Interviewer: The target is a bacterial DUF1367 domain-containing protein, or possibly one domain of it: MKICLIKGLDNKFSIAYPSDYEVARKLKAGKEYYFEVKNSRNIKFLRKFFALMKVVYENQEVYNNMDHLRRDLTVSAGFYTTRVTIKGETVIEAESISFSKMDAVQFSEFYDRILDEIIKYFPLTKEGIAEYIDQYY

The starting design is an 85-residue minibinder: GDAARKAFVFEKMAEAVVDNLELKRLNKKGKIDPEDFREFDAVYRELLRLFFKIQTSKATPELVSEFLALYRKEKAMYAALMALA

Predicted complex (target, then binder):
């Protein structure tokens, strides 16, 4: 359960987005709750990226797991780490992407590199993707 | 050749994906009959499956011909739905 809160000038917290009021209605008035603070500075970047992954996943027949698709595209775009196994083999792994640490320029470059890999292998156009994605997040 | 046939099929499939994204958008807005969209999407999904079969194997003339038959059906259904929207 995730609720986005905004801290006001009076140090009180309120619900930042109207869509989260439905989530908040599941909590009982007068009951105490613990909240873990997670600095999700660029929630729009996260939502945009995963909307892109969903569009690609829904328009392909190679992958049956969206996380596998996401990881492969991330690696293909150059966002990977390497490690050596106990057998001495080098393994390539997709980077763990932290959108909260990206500024707009960094996200734009990341998104464009993912998009360039997508249009190489999937029958999607940048225009078709942009129109669709902008409507749904 | 094989590469030329794959490139041709890729171009046509990219057009079909745009059609599907547009109709999906209109369906979500209530602009087309959901049952009609479901029928279109079923044809689109078969076209997509055949596309990836062609791209991940050999683009034989027989497979390309089958793809084009489905593509023409998709285009006819797309045009019919757009006329009603």

How does it sit?

Designer: Two helices make the contact. On the first, F10, M13, A14 and V17 gather around the target's loop residue P123, while L21 and K24 meet the target's Y132. The second rests along the target's E58 to V62 and also reaches P123. All structures and binding effects here are computed, not measured, and may be mistaken.

Interviewer: What happens with binder swaps Y to F at position 44, R to L at 45 and F to Y at 51?

Designer: The modelled interaction gets weaker. Y44 and R45 hydrogen-bond to the target's N59 and E58 backbone, and F51 touches P123. The variant has no reliable placement, perhaps because the new side chains at 44 and 45 cannot hydrogen-bond.

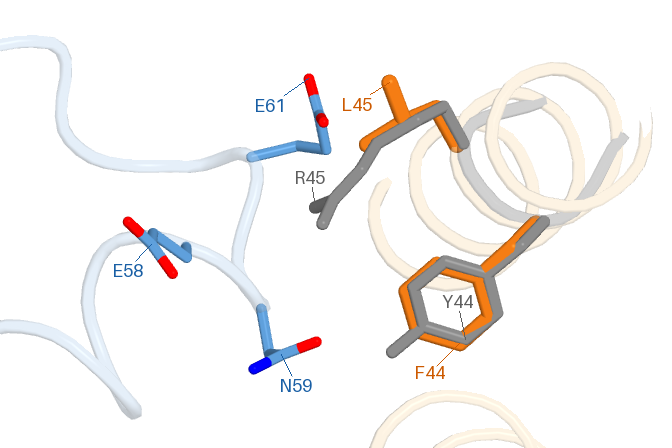
R45L and Y44F, overlaid on the earlier pose near E58, N59 and E61, with old side chains gray, new ones orange and target residues blue. Dashes in these pictures mark polar contacts in a single prediction; the text follows the consensus of the predictions, so the two can differ.

Interviewer: And L to I at position 21?

Designer: It is inferior by the score. L21 lies against the target's Y132. Isoleucine branches nearer the backbone and may fit less well, but its placement is too uncertain to tell.

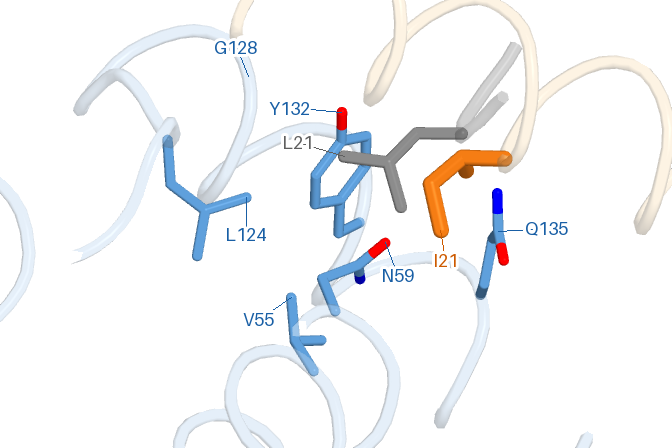
L21I near the target's L124, Y132 and Q135.

Interviewer: M to F at position 13, Y to Q at 44 and L to R at 48?

Designer: The modelled interaction weakens. These swaps disturb contacts with the target's P123, N59 and N59 to E61, respectively. No dependable pose emerges, and no single swap can be blamed.

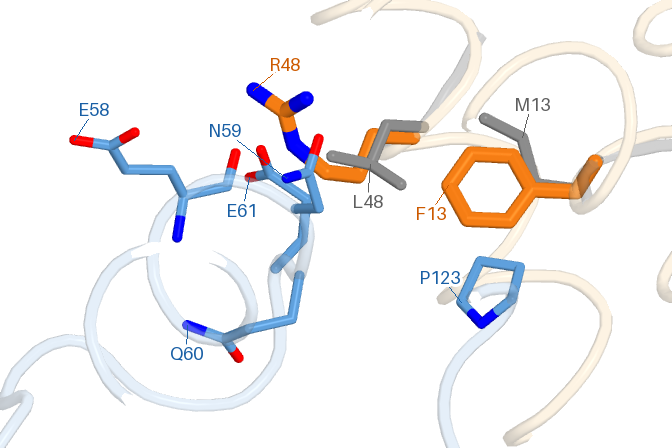
L48R and M13F, overlaid on the earlier pose near the target's N59, E61 and P123.

Interviewer: Y to W at position 44 alone?

Designer: That variant is inferior by the score, and its position is unsettled. Tryptophan is bulkier and lacks tyrosine's hydroxyl, so it probably cannot reproduce the bond to the target's N59.

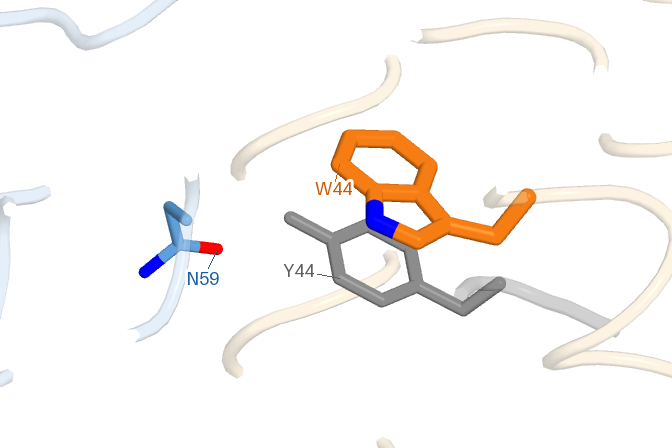
Y44W beside the target's N59.

Interviewer: A to W at position 14, K to F at 24, R to N at 49 and F to Y at 52?

Designer: The modelled interaction gets weaker, with no trustworthy pose. R49 only grazes the target, but A14 and F52 touch its P123, and K24 forms a salt bridge with its E58. Crowding or the lost charge could be responsible.

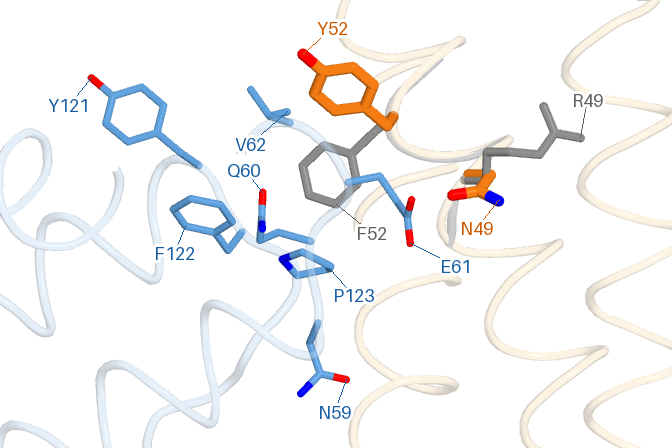
F52Y and R49N, overlaid on the earlier pose near the target's E61, V62 and P123.

Interviewer: L to V at position 48?

Designer: By the score, it is inferior, so the start remains the working design. L48 spans the target's N59, Q60 and E61. Valine may be too short, though the variant's placement is unclear.

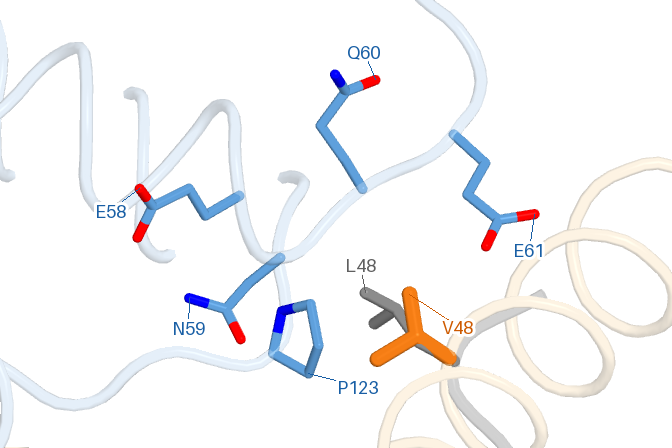
L48V near the target's N59, Q60 and E61.

Interviewer: K to R at position 28, on the first helix?

Designer: The modelled interaction gets much stronger, making this the working design. K28 only brushes the target's Y136, whereas arginine, with more hydrogen-bond donors, bonds to both the side chain and backbone of Q135. The binder's L21 backbone, K24 and R25 also gain hydrogen bonds, suggesting this whole end settles more closely.

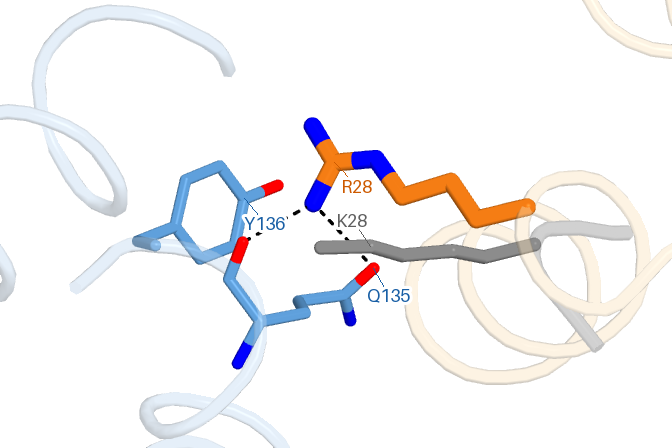
K28R beside the target's Q135 and Y136.

Interviewer: F to Y at position 10, K to R at 24, R to K at 45 and L to M at 48?

Designer: This is far inferior by the score. Y10 adds hydrogen bonds to the target's backbone, but position 24 loses its bond to Y136 and position 45 its bond to E58. The binder's F52 also leaves P123. Even conservative swaps can apparently cost more than new bonds repay.

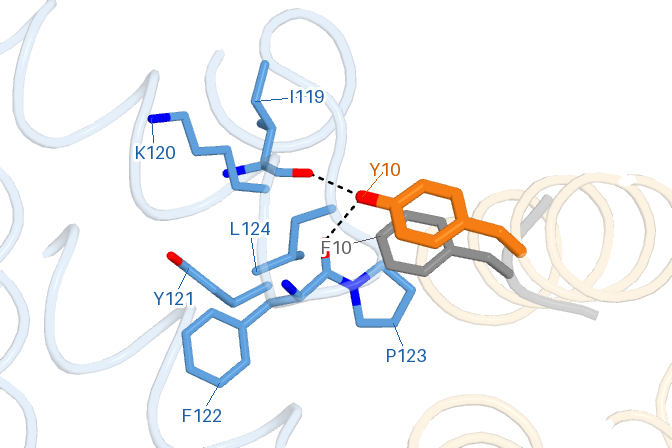
F10Y near the target's I119, F122 and P123.

Interviewer: R to K at position 25?

Designer: The modelled interaction is essentially unchanged, and the working design stays. Lysine keeps the contact with the target's Y132 but drops the bonds to E131 and Q135, which suggests they contribute little.

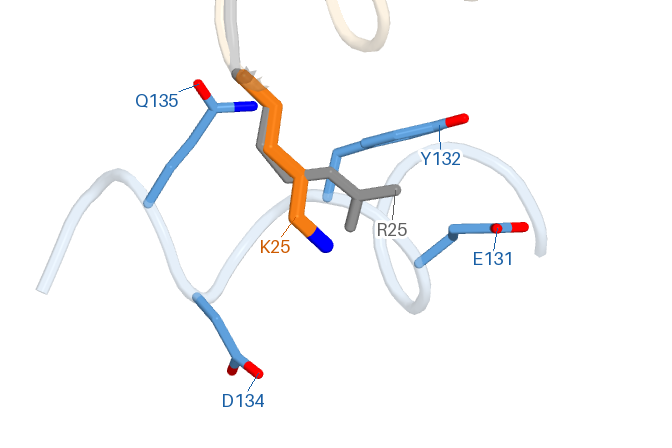
R25K near the target's E131, Y132 and Q135.

Interviewer: F to M at position 10, A to K at 14, V to T at 17 and V to N at 18?

Designer: The variant is superior by the score and becomes the working design. M10 adds contact with the target's Y121. K14 and T17 hydrogen-bond to the backbone of I119 and P123, respectively, and N18 bonds to T125, where valine hardly reached the target. Polar partners plausibly suit this loop's exposed groups, though the credit belongs to the set.

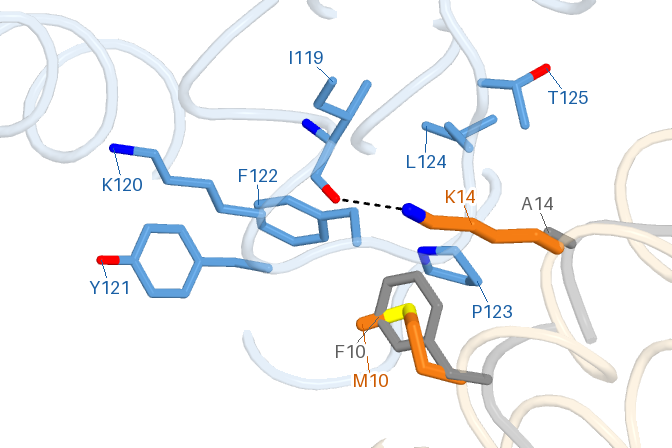
F10M and A14K along the target's I119 to T125.

Interviewer: K to E at position 14?

Designer: The modelled interaction becomes weaker. Glutamate still touches the target's P123 and T125, but loses L124 and the I119 bond. Lysine can donate a hydrogen bond to a backbone carbonyl and charged glutamate cannot, which likely matters here.

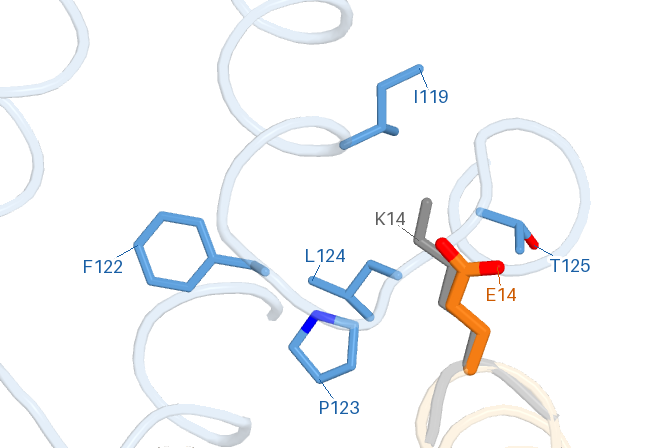
K14E near the target's I119, P123, L124 and T125.

Interviewer: R to Q at position 25?

Designer: It is about level by the score, so it isn't kept. Glutamine trades the salt bridge with the target's E131 for a hydrogen bond to Q135 and still leans on Y132. Again, that bridge looks dispensable.

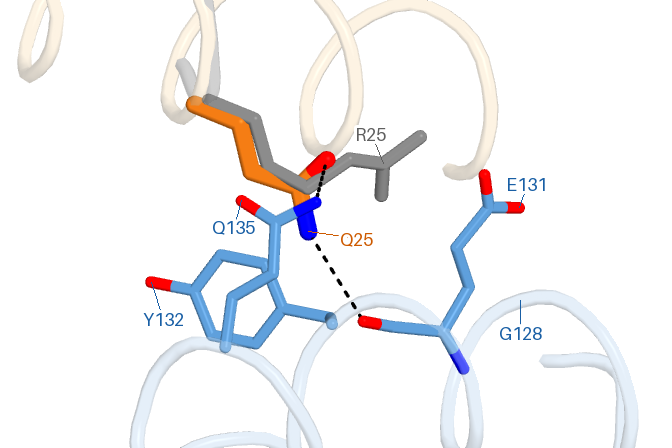
R25Q near the target's E131, Y132 and Q135.

Interviewer: M to L at position 10, L to R at 21 and K to I at 24?

Designer: The modelled interaction gets much weaker, and no convincing pose remains. M10's fit along the target's Y121 to P123 is altered, a charge replaces leucine beside Y132, and isoleucine cannot pair with E58. Any of these might contribute.

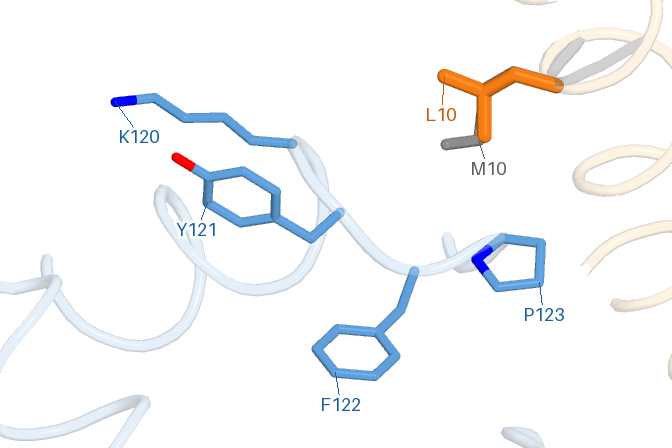
M10L, overlaid on the earlier pose near the target's Y121, F122 and P123.

Interviewer: M to Y at position 10, M to V at 13, R to Q at 25 and L to K at 48?

Designer: By the score it is far inferior, with an uncertain placement. Q25 is tolerated alone, so suspicion falls on the others: both methionines touch the target's P123, and L48 covers N59 to E61.

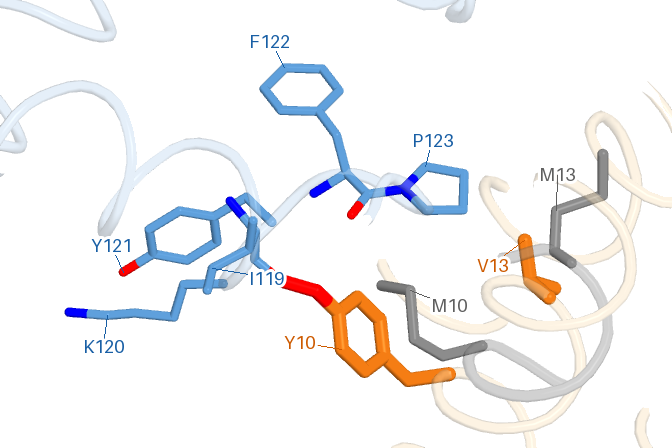
M10Y and M13V near the target's Y121, F122 and P123.

Interviewer: R to F at position 28, F to V at 51 and F to H at 52?

Designer: The modelled interaction weakens sharply. F28 cannot make arginine's hydrogen bonds, by now to the target's Y132 and Y136. V51 loses steady contact, H52 retains only V62, and the binder's K14 loses its I119 bond. Both ends of the interface seem to loosen.

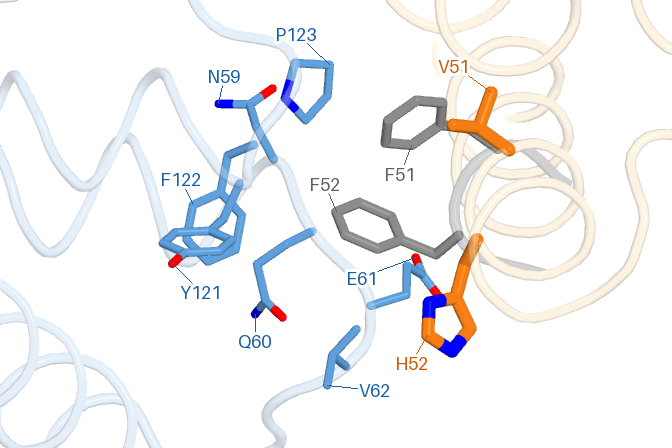
F52H and F51V near the target's V62, F122 and P123.

Interviewer: M to A at position 13, R to V at 25 and R to K at 28?

Designer: This variant is superior by the score and is carried forward. A13 still touches the target's P123, which the binder's L48 now reaches and M10 leaves. V25 gives up the E131 salt bridge and nestles against Y132, Q135 and Y136, while K28 bonds to Y136's backbone. Smaller side chains may allow a closer fit, so arginine's earlier advantage at 28 may depend on its neighbours.

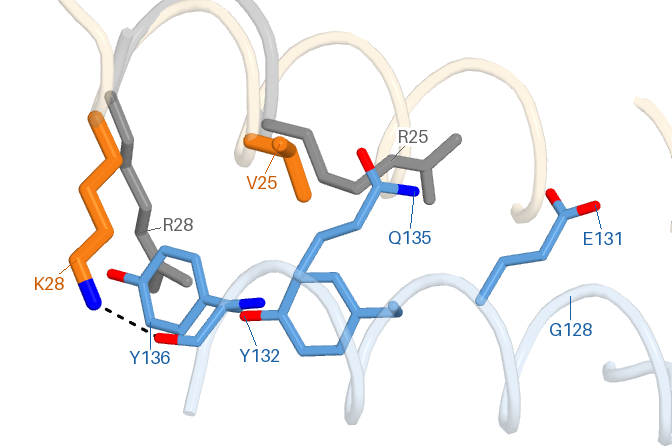
R25V and R28K near the target's Y132, Q135 and Y136.

Interviewer: Which design is best overall?

Designer: That last one, far superior to the start by the score and with a confidently predicted interface: GDAARKAFVMEKAKEATNDNLELKVLNKKGKIDPEDFREFDAVYRELLRLFFKIQTSKATPELVSEFLALYRKEKAMYAALMALA

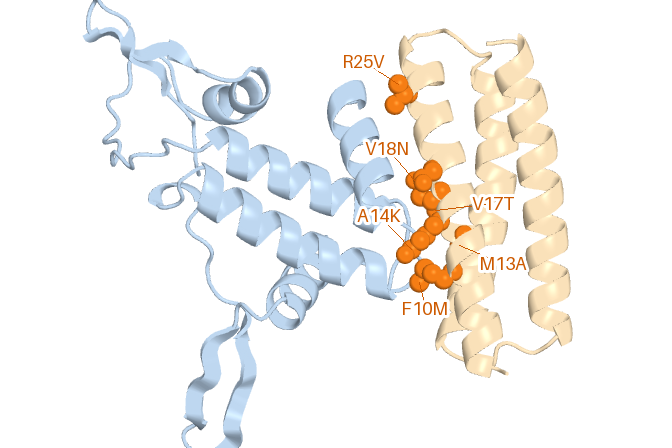
The final complex, with the target pale blue, the binder pale orange and side chains changed from the start as orange spheres.

Interviewer: So what does this target want from a binder?

Designer: The predictions favor nonpolar cover around the target's Y121 to P123, from the binder's M10, A13, L48, F51 and F52. Alongside, they favor hydrogen-bonding side chains: K14, T17 and N18 for the target's I119 backbone, P123 backbone and T125. The target's E58 and N59 are served by K24, R45 and Y44. Its Y132 to Y136 stretch suits L21, a compact residue at the tolerant position 25, and lysine or arginine at 28.

They disfavor glutamate at 14, isoleucine at 21, tryptophan at 44 and valine at 48, each tested alone. Removing the charge at 24 or the phenylalanines at 51 and 52 also looks risky, though that evidence comes only from combined swaps.